# Reshaping a minibinder for a carrier domain-containing protein

The target is a carrier domain-containing protein from Pseudomonadota.

Target sequence: MSSTAQPPIPASGDASEQSPIEKELAVLLVNALNLEVAPEDIVPTDPLYGEGLGLDSIDILEVALEVSRRYGFQLRSDDERNQQIFQSLRTLATHVAEHRVAT

Starting binder sequence: PPPPSAEEGRRERFLEYGEIVERAAKGELSVVRDPEVRFIVEWYFYAMGLDVKEFLRRAEALQ

Backbone model:
Amino acid sequence: MSSTAQPPIPASGDASEQSPIEKELAVLLVNALNLEVAPEDIVPTDPLYGEGLGLDSIDILEVALEVSRRYGFQLRSDDERNQQIFQSLRTLATHVAEHRVAT
Amino acid sequence: PPPPSAEEGRRERFLEYGEIVERAAKGELSVVRDPEVRFIVEWYFYAMGLDVKEFLRRAEALQ
């Protein structure tokens, strides 16, 4: 099984299904922030703030620290894309996937 | 003792990071010599919605 040609559910049409990197990040979020939701229950397209996961800016600070430590690159506080990067589990995972060294 | 709740952990982290920022402001921790201190200061100001540039300029001058 050298490759799966096409996922049966594309990323844009698969709002509730977590990708492998999203599953990793969901566990990271739950553990780092002591969240009471199960990692698999985090909806990838829901906002991290407010009505979604209910995170605040102190939580985002912690996430930025833990992601930088875990994946070996620095999230930059002055990146103008930060609001988009931290919008949802999916947008964060997309950014991490683009910058991590391994798979 | 039992692990902290999400809210308790958030509060404890906020106090911890605030103390690091305060010590950096006094020159007790170095934003030049310690990259993690600088990282925490930068993200703390981001979290507060504040511009970190003047703080960093002053903290660097203490070194």

All structures and effects here come from comparing predicted interfaces, and none is measured.

## The charged and polar contacts

The first step, R13→H in the binder's first helix, ranks worse than the starting design. R13 forms a salt bridge with the target's E62, whereas the histidine variant cannot be placed reliably. Histidine is shorter and mostly neutral, so it is probably a poor partner for that acid. The starting design remains the parent sequence, which changes only when a step ranks better.

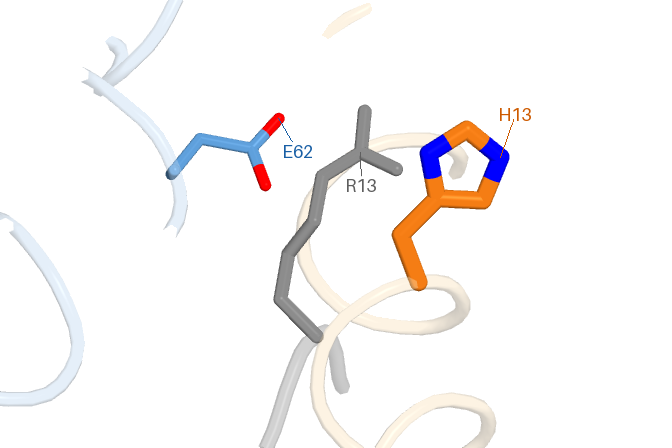
R13→H beside target E62, with the old side chain in gray, the new one in orange and the target residue in blue. Here and below, any dashes link polar atoms that lie close in one sampled model; the discussion ignores those that don't recur across predictions.

R13→F is also computed to be unfavorable, and its binding position is uncertain. Phenylalanine offers bulk but cannot pair with target E62, suggesting that filling this space is not enough.

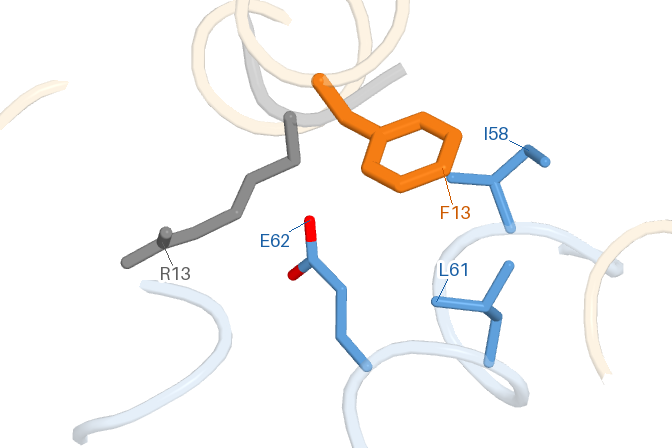
R13→F with target I58, L61 and E62.

E36→S, in the binder's second helix, ranks far worse. The glutamate forms a salt bridge with target R69, and with serine the model finds no dependable arrangement. Either the missing charge or the shorter reach could matter.

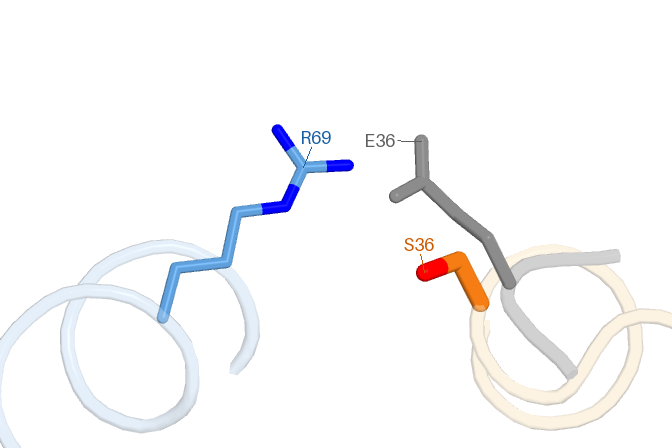
Binder E36→S with target R69.

Back on the first helix, Y17→R is predicted to impair binding severely. The tyrosine lies against target L61 and L65 while hydrogen bonding to E62. Arginine could in principle pair with that acid, but no clear complex emerges, perhaps because the leucines need a ring to cover them.

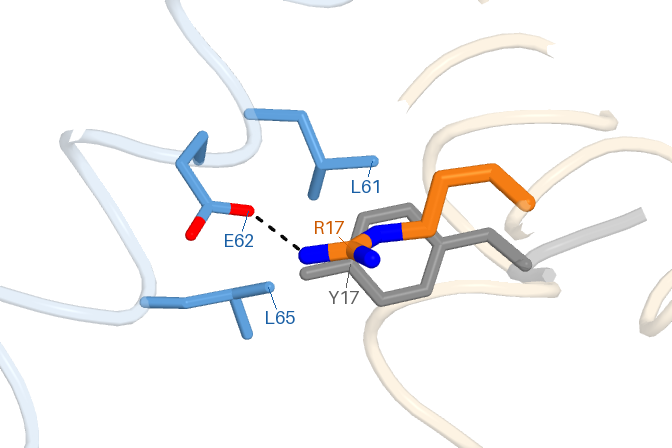
Y17→R with target L61, E62 and L65.

## The aromatic face and the helix behind it

Together, S5→G, F39→N and Y46→M have a strongly negative predicted effect. In the parent sequence, loop residue S5 grazes target N34. On the second helix, F39 covers target A64, L65, S68 and Q74, and Y46 meets target S77 and N82. The variant has no trustworthy placement. Removing aromatic surface is a plausible cause, though this step cannot separate the substitutions.

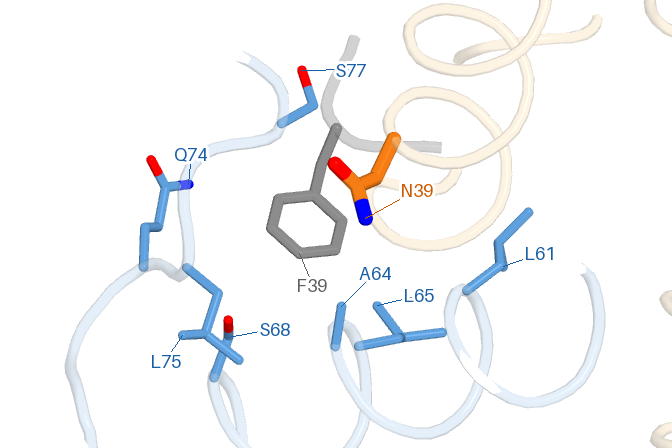
F39→N, overlaid on the parent pose, with target L61, A64, L65, S68, Q74, L75 and S77.

The second-helix combination of W43→Y, Y44→T and M48→I is expected to hurt badly. W43 nestles among target L61, A64, L75, R76, S77 and F86, and hydrogen bonds to the backbone of L75. Y44 also touches target L61, while M48 only brushes target S57 and I58. Smaller side chains at 43 and 44 may leave this surface poorly filled, but the new complex is too uncertain to show it.

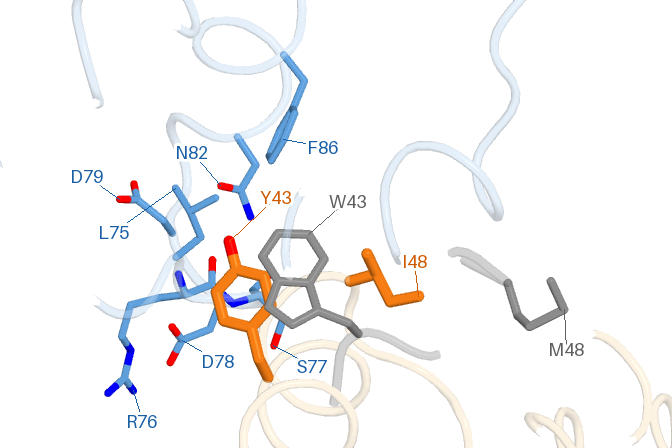
W43→Y and M48→I, overlaid on the parent pose, with target L75, R76, S77, D78, D79, N82 and F86.

F55→L, in the binder's third helix, ranks worse. F55 has no consistent contact with the target, yet the variant's docking becomes uncertain. The contacts do not explain this, although the ring may support the binder's own fold.

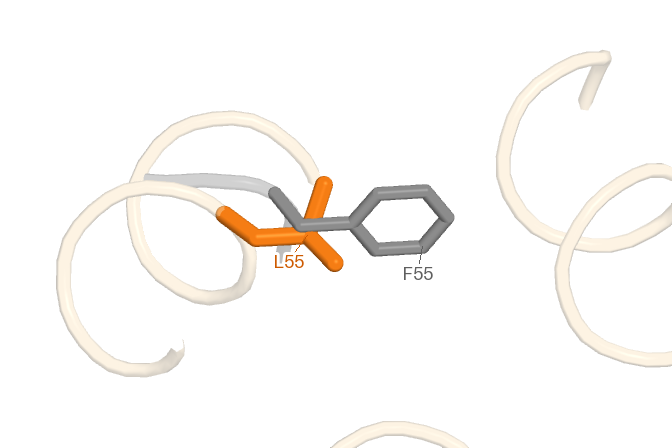
F55→L, with no target residue near enough to draw.

## Around target I58 and L65

The predicted effect of F14→K, on the first helix, is positive. Lysine rests against target I58 as phenylalanine does, and binder R13 gains a contact with target L33. The lysine's carbon chain may supply enough nonpolar surface while its charge suits the acidic neighborhood of target D56 and D59, though no new salt bridge appears. K14 enters the parent sequence.

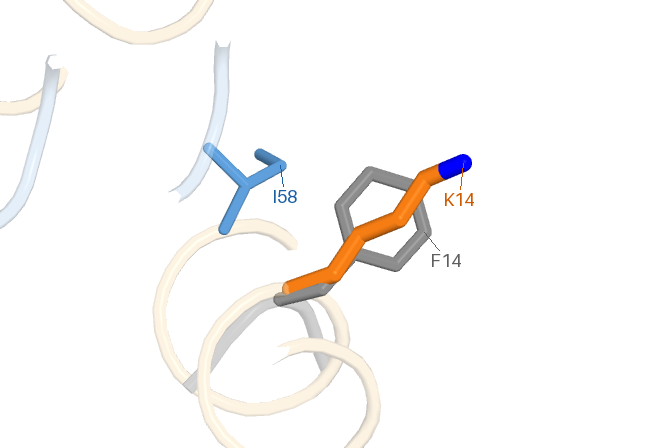
F14→K with target I58.

A24→V, E36→Y and Y46→W are jointly predicted to improve binding. Position 24, on the first helix, has no persistent target contact either way. Y36 gives up the salt bridge to target R69 but keeps the contact with target L65 that glutamate makes in the parent sequence. That bridge is thus dispensable here, and the earlier serine may simply be too small.

The broader ring of W46 keeps target S77, leaves N82 and reaches S57 and I60. Elsewhere, R13 loses target L33 and Y17 loses target L65. Wider coverage by tryptophan could explain the gain, but no substitution is isolated. All three are carried forward.

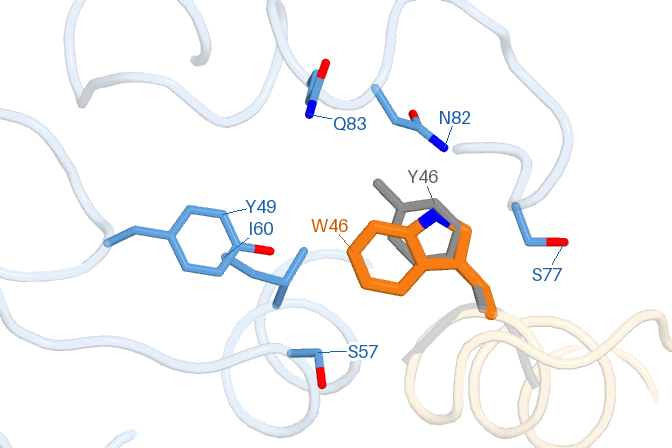
Y46→W with target Y49, S57, I60, S77, N82 and Q83.

Against this new parent sequence, K14→F with F39→L and W46→E ranks far worse. F14 touches target L61 as well as I58, but L39 loses target A64 and S68, and E46 retains only target S77. Other contacts shift too: binder Y17 and I40 gain target L65, while R13 loses a salt bridge it makes to target D59 in the parent. The added contacts apparently cannot offset stripping rings from the second helix and making the binder more negative.

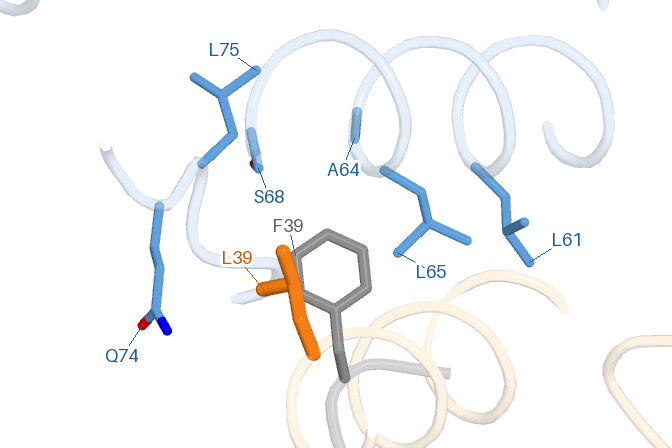
F39→L with target L61, A64, L65, S68, Q74 and L75.

## The acidic patch and the neighboring hydrophobic surface

R10→M, R13→M and M48→T are computed to be highly unfavorable as a set. On the parent's first helix, R10 forms salt bridges with target D56 and D59, and R13 with D59 and E62. M48 by now sits against target I58. The variant settles into no convincing position, plausibly because methionine preserves much of arginine's length but none of its charge. The smaller threonine may add to the loss.

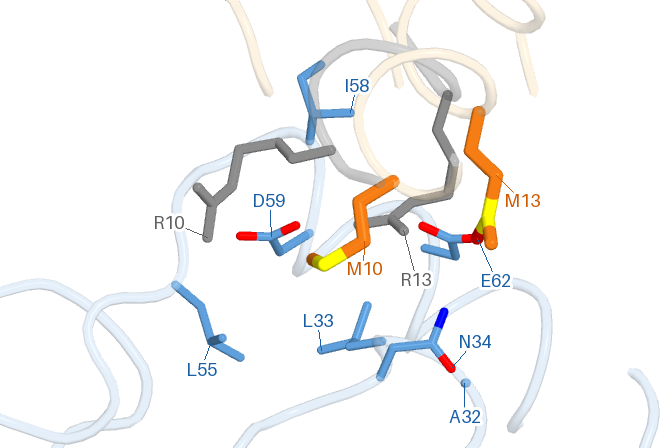
R10→M and R13→M with target A32, L33, N34, L55, I58, D59 and E62.

Combining R10→L, F39→L and W43→V is expected to hurt greatly, and leaves the binder's placement unresolved. Leucine cannot reproduce the salt bridges of R10 or the flat face of F39. Valine lacks both tryptophan's breadth and a side-chain donor for the backbone of target L75. Hydrophobic character alone seems a poor replacement for these specific fits.

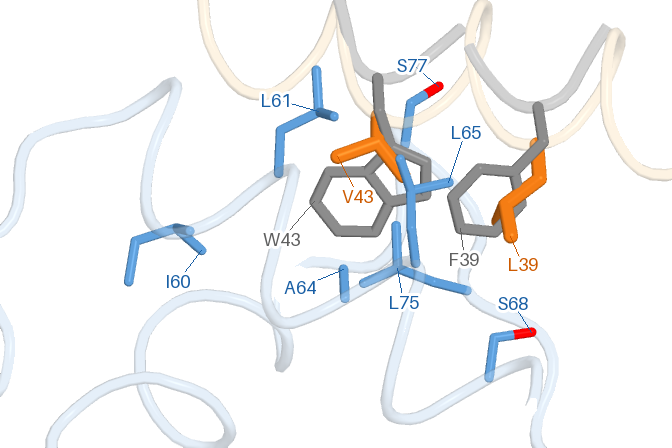
W43→V and F39→L with target I60, L61, A64, L65, S68, L75 and S77.

The step with A6→R, F39→L and E42→W ranks far worse. In the parent sequence, A6 on the first helix and E42 on the second only skim the target. R6 now touches target L35, hydrogen bonds to the backbone of G54 and pairs with D59. W42 lies against target R76, with a backbone hydrogen bond to S77.

Meanwhile, L39 holds only target Q74, and binder Y44 and M48 both lose target I58. New peripheral contacts may be worth less than the central ones lost. Every variant replacing F39 so far ranks far worse, though each also carries other substitutions.

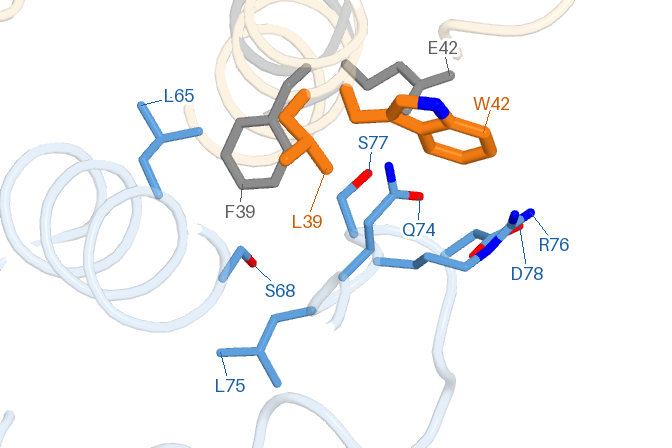
F39→L and E42→W with target L65, S68, Q74, L75, R76, S77 and D78.

## The binder's N-terminal loop and first helix

On its own, S5→G has a negative predicted effect. The serine makes glancing contact with target N34 and E36. Glycine makes no lasting contact, while binder Y17 gains target I58. Serine often caps the start of a helix, so a structural role is possible, but the contacts alone say little.

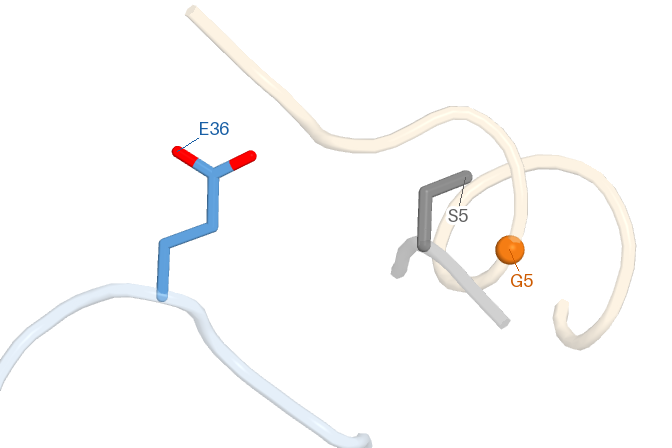
S5→G with target E36.

R13→Q is predicted to impair binding sharply. Glutamine still reaches target E62 and hydrogen bonds to it, but this position's salt bridges to D59 and E62 are gone. Binder R10 also loses target D56 and I58, even as K14 picks up a salt bridge to D56. Taken with histidine and phenylalanine, this points to a need for positive charge at position 13.

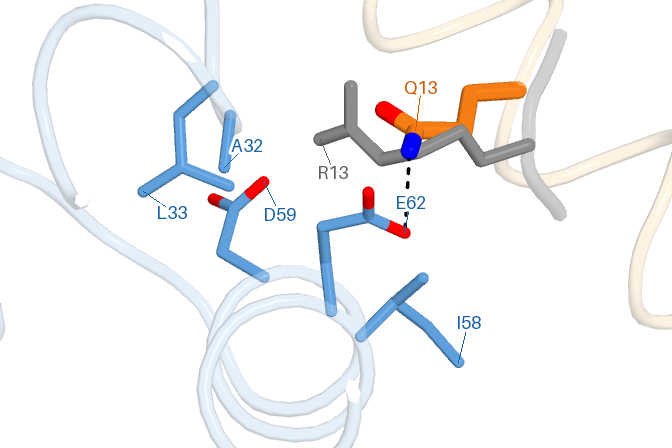
R13→Q with target A32, L33, I58, D59 and E62.

S5→K is computed to be strongly unfavorable. Despite the nearby target E36, lysine finds no stable partner. Binder Y17 gains target I58, but R10 loses both I58 and its salt bridge to target D56. Since glycine also ranks worse, serine may help position the start of the helix that carries R10.

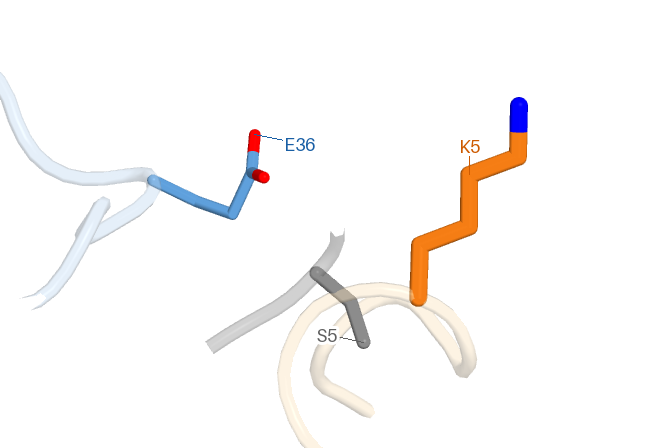
S5→K with target E36.

A6→K ranks far worse. Alanine sits at the fringe of target L33, N34 and L35; lysine makes fuller contact with target N34. Across the interface, however, binder W46 loses target S57, and A47 loses its backbone hydrogen bond to the same residue. A long side chain here may nudge the binder out of position, which would also fit the earlier variant containing R6.

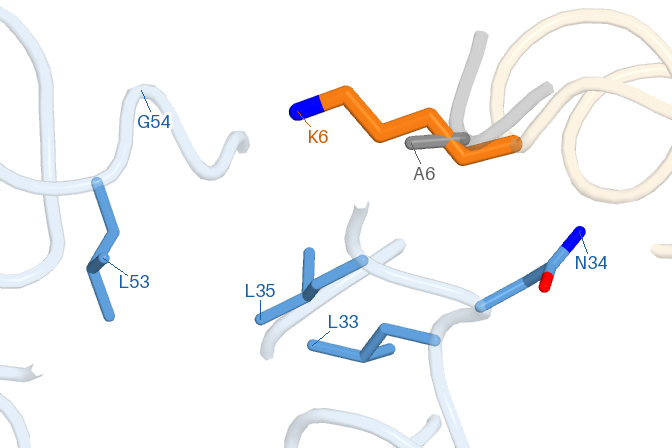
A6→K with target L33, N34, L35, L53 and G54.

## The whole interface

The best design carries F14→K, A24→V, E36→Y and Y46→W. It ranks far better than the start, and its interface is predicted with confidence.

Final binder sequence: PPPPSAEEGRRERKLEYGEIVERVAKGELSVVRDPYVRFIVEWYFWAMGLDVKEFLRRAEALQ

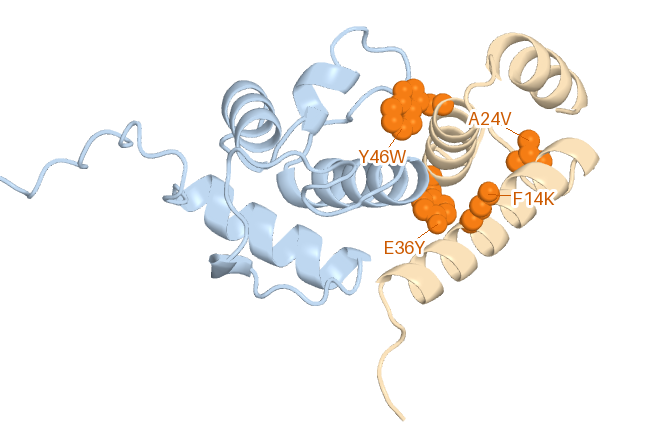
The final complex, with the target in pale blue, the binder in pale orange and side chains that differ from the start as orange spheres.

The predictions favor a first helix that presents long, positive side chains to target D56, D59 and E62. R10 and R13 supply the salt bridges, with the clearest evidence at 13, where every replacement tried alone ranks worse. Lysine is preferred to phenylalanine at 14, and Y17 provides a ring for target L61 and a hydrogen bond to E62.

On the second helix, they favor broad aromatic side chains: F39 over target A64 and L65, W43 among target L61, L75 and F86, and W46 beside target S57 and I60. Y36 reaches target L65, Y44 and M48 cover target I58, and small A47 makes a backbone hydrogen bond to target S57. Most evidence for this face comes from combined substitutions, so individual contributions are less certain.

The changes expected to hurt are neutralizing the arginines, shrinking these aromatic residues (or F55, away from the interface), cutting position 36 down to serine, replacing S5 and putting a long, positive side chain at 6. Extra contacts at the rim appear to offer little when they disturb the central ones.